A methionine on a loop, followed by a glycine that left the backbone open to hydrogen bonding, marked the binding site on UPF0310 protein PYRAB08750 from Pyrococcus abyssi.

The target sequence was: MSYWLCITNRDNWKVVKEKNVWGVPRRHENTMKRVKPGDKLVFYVKQESRKGEVLEPMIVGIFEVVSEPYSDSTKIFKSHTPGETYPIRVKIRPIKIGEVKFKPLIPKLSFIKNKKKWSGHLMGKAMREIPEEDYKLIESLL

The 91-residue minibinder began as: MSREELIRELRRALKNYRSPDDLDYILNKLVKSYFSEGDFSPTARKLLRLLRKYRNMYDDDPEYEKLTMEIMDVRKEFLEETGEYESEENV

Predicted starting complex, target first:
């Protein structure tokens, strides 16, 4: 059983919740191919700025994977990249929904090895594997 | 689009770079528009070269995080030259 951190924005988090599906771009297919039914997905929404207001990064939910990875280019996710549909997908079901501030967790998360450049462990990824100890910490706080 | 407008767009996109979608926007719009220019600062040219390499790399490549960290450093330098740097810790 593996545990994954899924990195998204608030618009696509709404799609994840509504459709019970997670998707990544084709360039990230090698990571998604490792995902199996029974795996856990932890959803992270990035910092967003709106009219001078900062929306802090948050952990927002835990889902269980319920399908093998599959391809579907139906446009359900939003992207600034023309033609991008996040076509490498898995079906999921919710376990917990909530909100936990991410920044206070950074000192305690073992997968974040460079605490000064913590965002470098997330940047440019749609999802990444995390150790069970980090998953259990996050789960205990939702 | 004028050169000044393109530079302004690059700064805005790099300032707001928060996700894979923002990176793809930068790669598809800004790098294609400015691939062969000669008048950008050395920092801007280096950043564009790194972003082009990055767009062709799978995220399970062992060099992926190293390149990400290098892009963060060069992005910081580029934004500091313009007075627009905000902390990367807010990703």
């Amino acid at each position: 059983m593996s545990y994954w951190l899924c990195i998204t924005n608030r618009d696509n988090w709404k799609v994840v919740k509504e459709k019970n599906v997670w998707g990544v771009p084709r360039r990230h297919e090698n990571t998604m191919k490792r995902v199996k039914p029974g795996d856990k997905l932890v959803f992270y929404v990035k910092q967003e700025s709106r009219k001078g207001e900062v929306l802090e990064p948050m952990i927002v939910g835990i889902f269980e994977v319920v399908s093998e990875p599959y391809s579907d280019s139906t446009k359900i996710f939003k992207s600034h990249t023309p033609g991008e549909t996040y076509p490498i997908r898995v079906k999921i079901r919710p376990i917990k929904i909530g909100e936990v501030k991410f920044k206070p967790l950074i000192p305690k998360l073992s997968f974040i090895k460079n605490k000064k450049k913590w965002s470098g462990h997330l940047m440019g990824k749609a999802m990444r594997e995390i150790p069970e100890e980090d998953y259990k910490l996050i789960e205990s706080l939702l | 689009m004028s050169r000044e407008e393109l530079i302004r767009e690059l700064r805005r996109a790099l300032k707001n770079y928060r996700s894979p979608d923002d990176l793809d926007y930068i790669l598809n719009k800004l790098v294609k528009s400015y691939f062969s220019e000669g008048d950008f600062s050395p920092t801007a040219r280096k950043l564009l070269r790194l972003l082009r390499k990055y767009r062709n790399m799978y995220d399970d490549d062992p060099e992926y995080e190293k390149l990400t960290m290098e892009i963060m450093d060069v992005r910081k330098e580029f934004l500091e030259e313009t007075g627009e740097y905000e902390s990367e810790e807010n990703v």

All structures and effects of edits were computed predictions, not measurements. Each mutant was made by editing the incumbent, the best binder so far.

The first mutant combined Y25H, at a helix 2 tyrosine grazing target His80 and Thr81, with E88H, at a tail glutamate lacking a steady partner. Predicted affinity was essentially unaltered. His25 hydrogen-bonded to the target's His80 backbone, but losses at target Arg27 may have offset this.

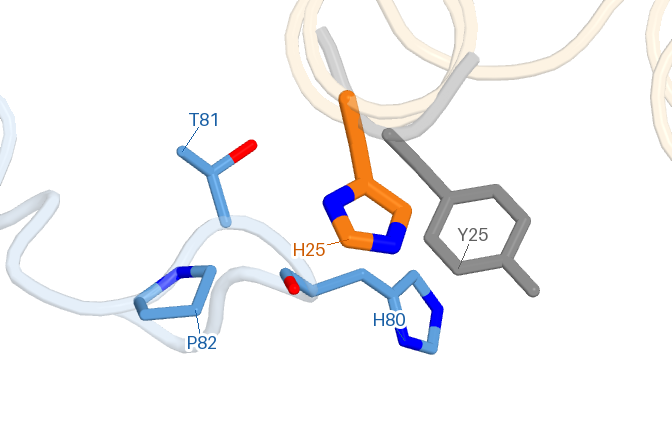
Y25H is shown near target His80, Thr81 and Pro82, with the old side chain gray, the new orange and the target blue. Each close-up shows one of several predicted models, with close polar atoms joined by dashes; the text counts only contacts that most of the models share.

R18P replaced a loop arginine touching target Lys46 and Gln47, and L48F a helix 3 leucine outside the interface. Together they were predicted to make a better binder, which became the incumbent. The pose shifted, with Pro18 against target Met123 and sharing a backbone hydrogen bond with Gly124. Proline may have stiffened the loop favorably, though neither edit was tested alone.

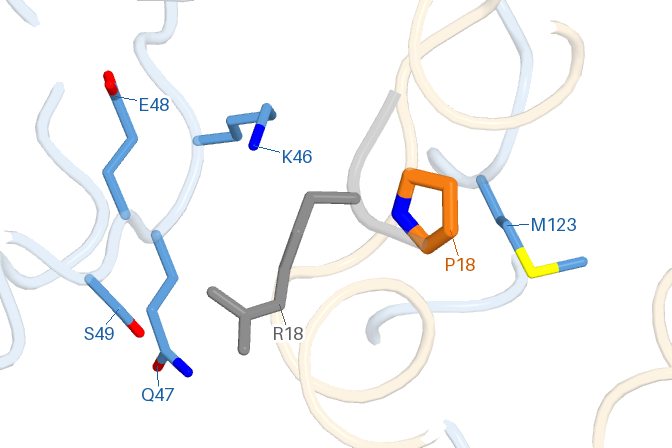
R18P is shown with target Lys46, Gln47 and Met123.

P20N changed a helix 2 proline lying against target Gly124 through Ala126, while E88L removed a glutamate now bonded to target Trp118 and Ser119. The incumbent remained the better predicted binder. Asn20 found target Arg27 and His28, but leucine could not replace the tail's hydrogen bonds, a plausible cost.

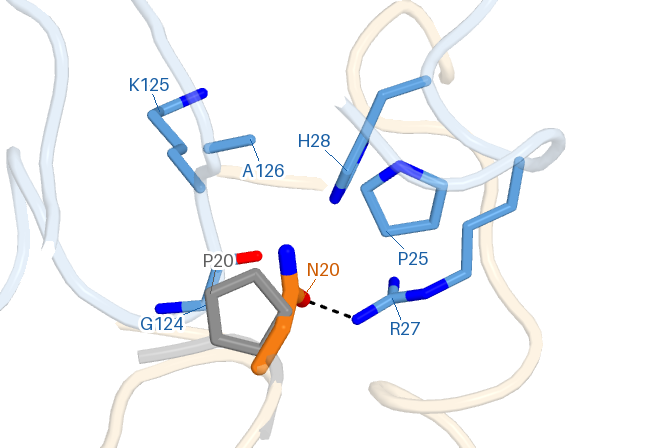
P20N is shown with target Arg27, His28 and Gly124.

R55D and Y58E altered two neighbors of target Arg27, and E88Y the tail's partner for target Ser119. The model expected unaltered binding. In a shifted pose, Glu58 bonded to target Asn30 and Tyr88 to the Lys116 backbone, perhaps balancing contacts lost by binder Asn16.

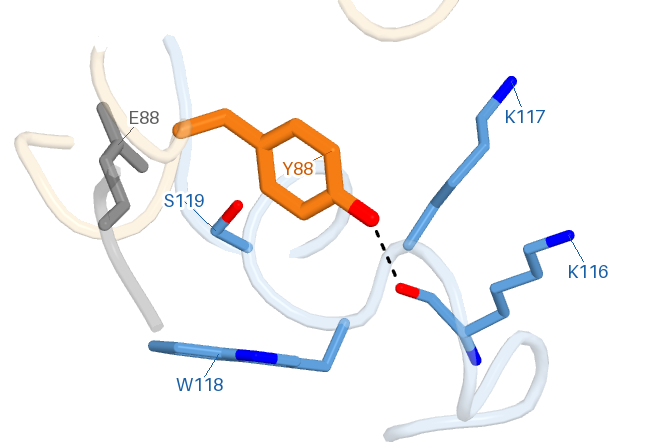
E88Y is shown near target Lys116 through Ser119, with the old binder laid onto the new pose.

S19M replaced a loop serine against target Lys46, and D59Q a loop aspartate touching target His28 and Thr31. Computed binding was weaker than the incumbent's. Both longer side chains reached additional target residues, including Ile7 and Lys125 respectively, so their contacts did not explain the decline.

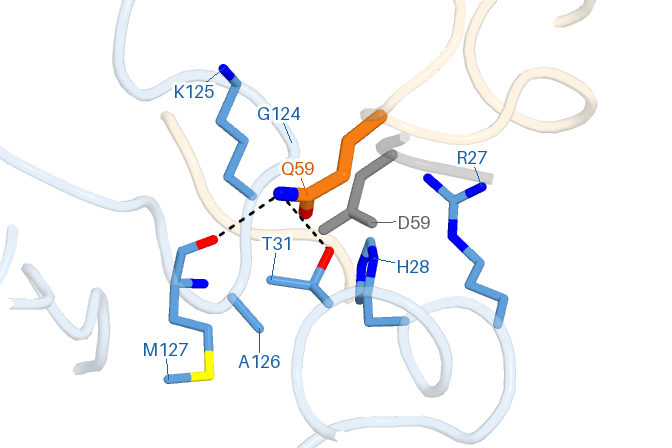
D59Q is shown with target His28, Thr31, Lys125 and Met127.

Y58S removed a loop ring spanning target Arg27, Glu29 and Asn30, while E88F removed the acid beside target Ser119. For predicted binding, the pair was probably detrimental. The binder shifted, Ser58 had no steady partner and Phe88 moved to target Gln47, suggesting that two footholds had loosened.

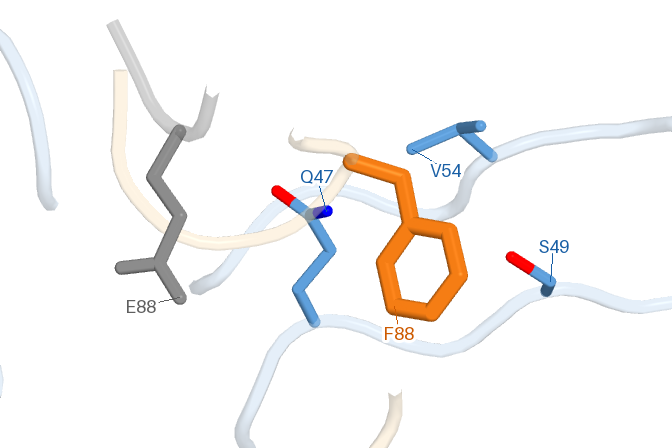
E88F is shown near target Gln47, Ser49 and Val54, with the old binder overlaid on the new pose.

E88F returned with N16H, at a loop asparagine touching target Gln47 and Glu48 and bonded to Ser49. The edits decreased predicted affinity. In the altered pose, His16 only brushed target Ser49 and Phe88 rested on Gln47; lost hydrogen bonds at both positions were a likely cause.

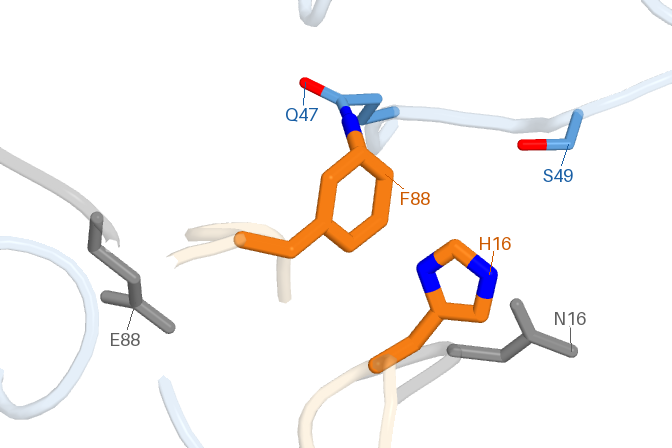
E88F and N16H are shown near target Gln47 and Ser49, with the old binder overlaid on the new pose.

Y17F changed a loop tyrosine skimming target Ser119, and S19Y the serine beside target Lys46. The binder was predicted to be about as good as before. Phe17 met target Met123 and Tyr19 reached Ile7 through Asn9, but helix 4 lost packing at target Gly120, possibly cancelling any gain.

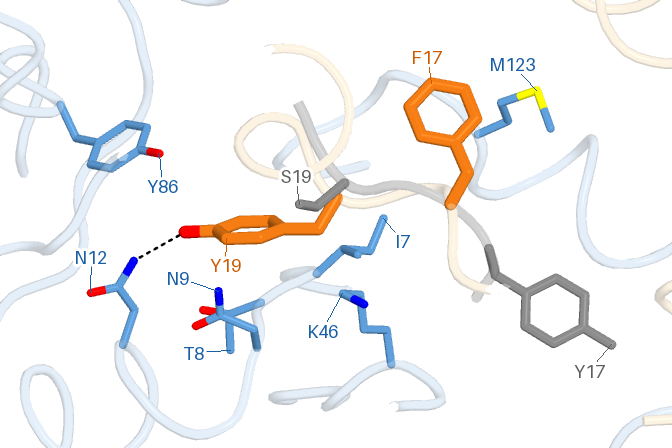
S19Y and Y17F are shown with target Ile7, Asn12, Lys46 and Met123.

P18Y replaced the proline on target Met123, and D59E lengthened the aspartate at target His28 and Thr31. The incumbent stayed ahead in modelled binding. Glu59 kept those partners, whereas Tyr18 lost steady contact as the pose moved, making the proline's removal the likelier problem.

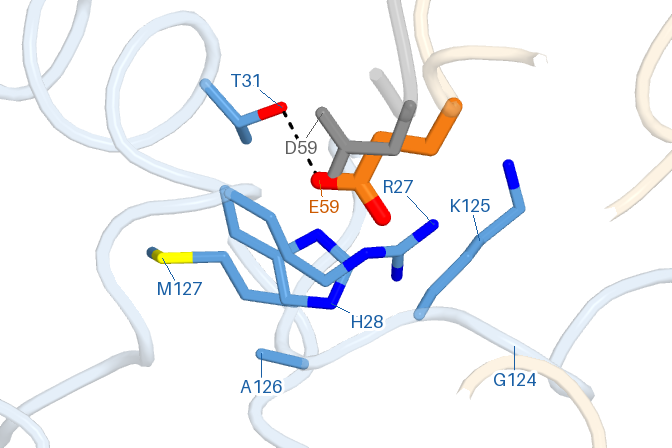
D59E is shown with target His28, Thr31 and Lys125.

Y17F and P20N, at residues near target Ser119 and Gly124 respectively, joined D21H, at a helix 2 aspartate bonded to target Ser79 and His80. The model expected diminished binding. His21 turned to target Thr8, Asn12 and Tyr86, and binder Pro18 left target Met123, suggesting that the new bonds came at the loop's expense.

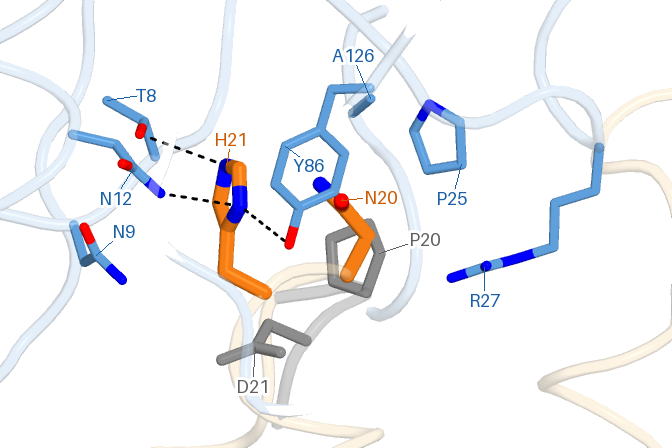
D21H and P20N are shown with target Thr8, Asn12, Pro25, Tyr86 and Ala126.

S19W and D22W replaced two neighbors of target Lys46, the latter salt-bridged to it, and D24H an aspartate bonded to target Thr81. Computed binding was on par with the incumbent's. The binder resettled, with the tryptophans at target His80 through Pro82 and His24 at target Arg27, apparently compensating for the lost bridge.

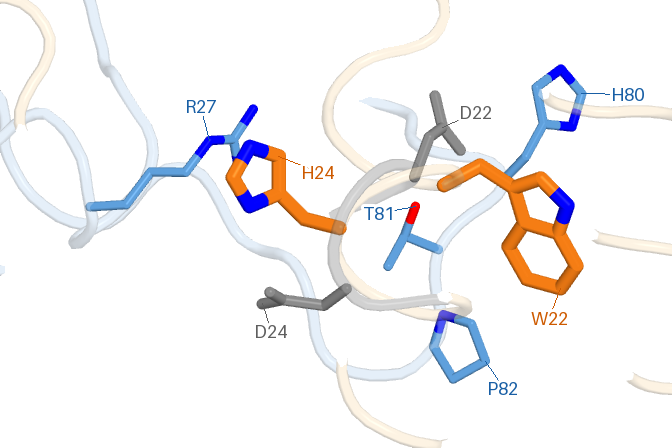
D22W and D24H are shown near target Arg27, Thr81 and Pro82, with the old binder overlaid on the new pose.

R12N, D22W and Y58W changed residues resting on target Ser49, Lys46 and Arg27, respectively. The combination was detrimental to predicted binding. Binder Asn12 lost contact and Trp22 moved to target His80, while Trp58 kept some packing but no hydrogen bond to target Glu29. Those polar losses may have added up.

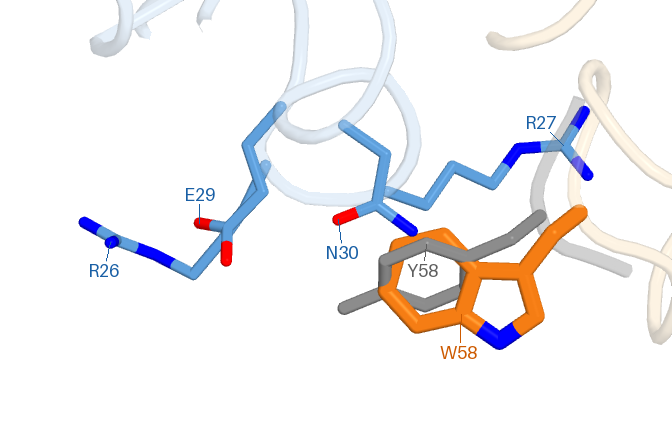
Y58W is shown with target Arg27, Glu29 and Asn30.

P18Y and D21L replaced the proline on target Met123 and the aspartate bonded to target Ser79 and His80. Predicted affinity fell sharply. The pose shifted and neither new residue held the target, consistent with two anchors being removed at once.

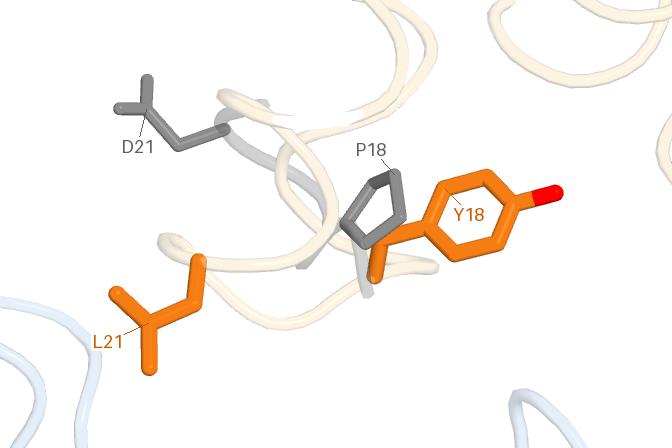
P18Y and D21L are shown with the old binder overlaid on the new pose and no target residue close enough to draw.

S19Y, at the serine beside target Lys46, was paired with P20A, at the proline along target Gly124 through Ala126. The prediction was an essentially unchanged binder. Tyr19 bonded to target Asn9, and Ala20 stayed against target Gly124 and Lys125, suggesting that a methyl group sufficed there.

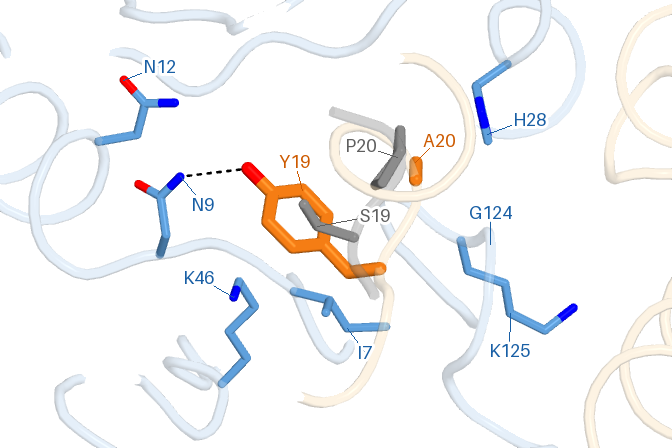
S19Y and P20A are shown with target Asn9, Lys46, Gly124 and Lys125.

N16L, Y17L and R55E changed residues that respectively bonded to target Ser49, grazed Ser119 and lay against the like-charged Arg27. The incumbent was predicted to outperform this mutant. Both leucines found packing, but Glu55 scarcely reached target Arg27, and binder Asp21 lost target His80. Reversing the charge apparently bought nothing to offset the lost hydrogen bonds.

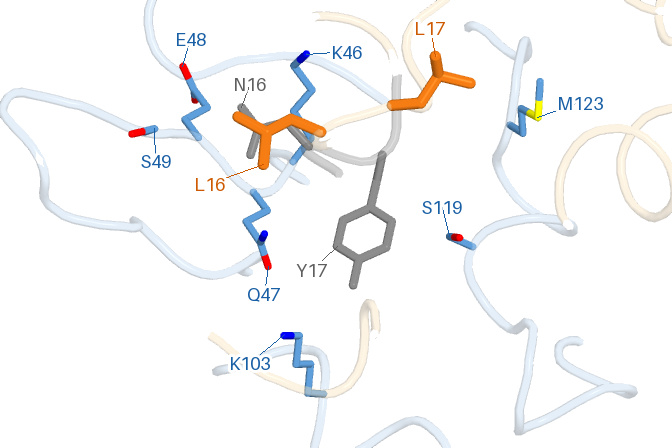
N16L and Y17L are shown with target Gln47, Glu48, Ser49 and Met123.

Y17Q replaced the tyrosine skimming target Ser119, alongside P20A at the proline on target Gly124. The model expected improved binding, and both edits were carried forward. Gln17 nestled among target Tyr44, Lys46, Trp118 and Ser119, hydrogen-bonding to Tyr44 and the Gln47 backbone. Its amide offered bonds that phenylalanine and leucine could not, though Ala20 may also have contributed.

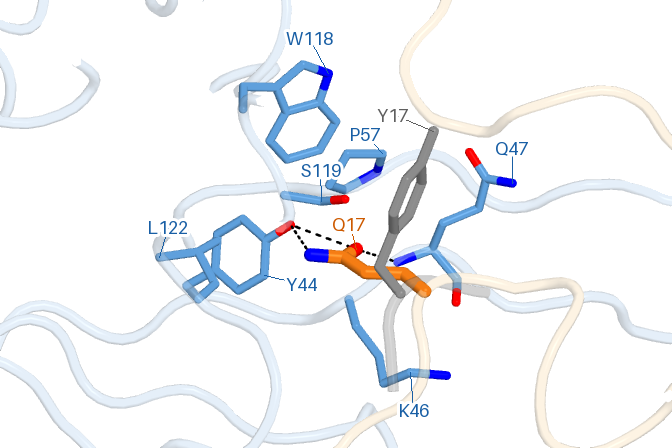
Y17Q is shown with target Tyr44, Lys46, Gln47, Trp118 and Ser119.

S19N changed the serine at target Lys46, L27V a helix 2 leucine off the interface, and M72N a helix 4 methionine on target Gly120 and Met123. Computed binding was stronger than the incumbent's, and all three were kept. Both asparagines retained the old packing, and Asn72 added a hydrogen bond to target Ser119. Binder Pro18 also regained its bond to target Gly124, lost in the preceding step. Either bond may have helped, but no edit was isolated.

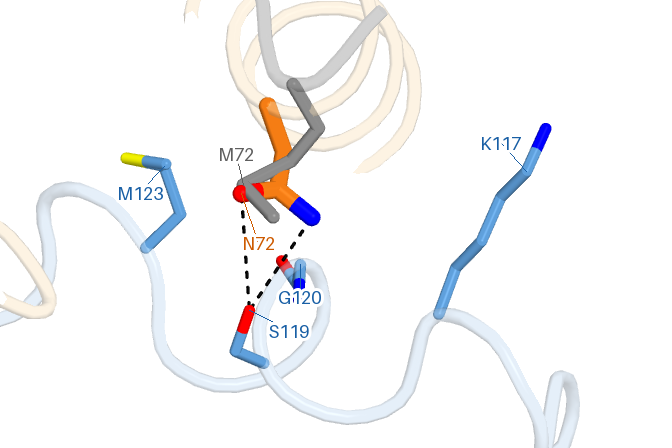
M72N is shown with target Ser119, Gly120 and Met123.

This mutant was the best overall, with a confidently modelled interface and far better predicted binding than the start. It carried Y17Q, R18P, S19N, P20A, L27V, L48F and M72N.

Its sequence was: MSREELIRELRRALKNQPNADDLDYIVNKLVKSYFSEGDFSPTARKLFRLLRKYRNMYDDDPEYEKLTMEINDVRKEFLEETGEYESEENV

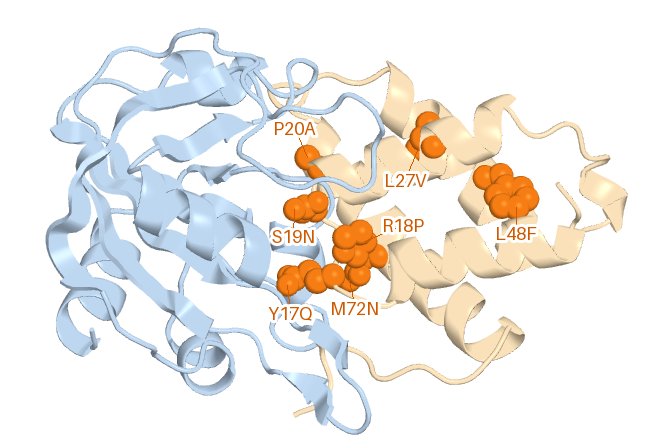
The final complex is shown with the target pale blue, the binder pale orange and side chains that differ from the start as orange spheres.

The predictions favored a binder that fitted compact residues against the target's Met123 loop and surrounded them with polar contacts. On the binder, that meant proline at 18, alanine or proline at 20, glutamine at 17 reaching target Tyr44, and aspartate at 21 facing target Ser79. Asparagines at 16 and 72, aspartate at 59 and glutamate at 88 completed the favored set, while binder Glu65 and Asp73, never edited, held salt bridges to the target's basic residues.

Position 19 tolerated aromatic rings without evident gain. Mutants with tyrosine at 18, asparagine at 20, replacements at 16 or 21, longer side chains at 59, or leucine or phenylalanine at 88 were disfavored. Because every edit came with others, these predicted preferences applied most securely to the combinations tried.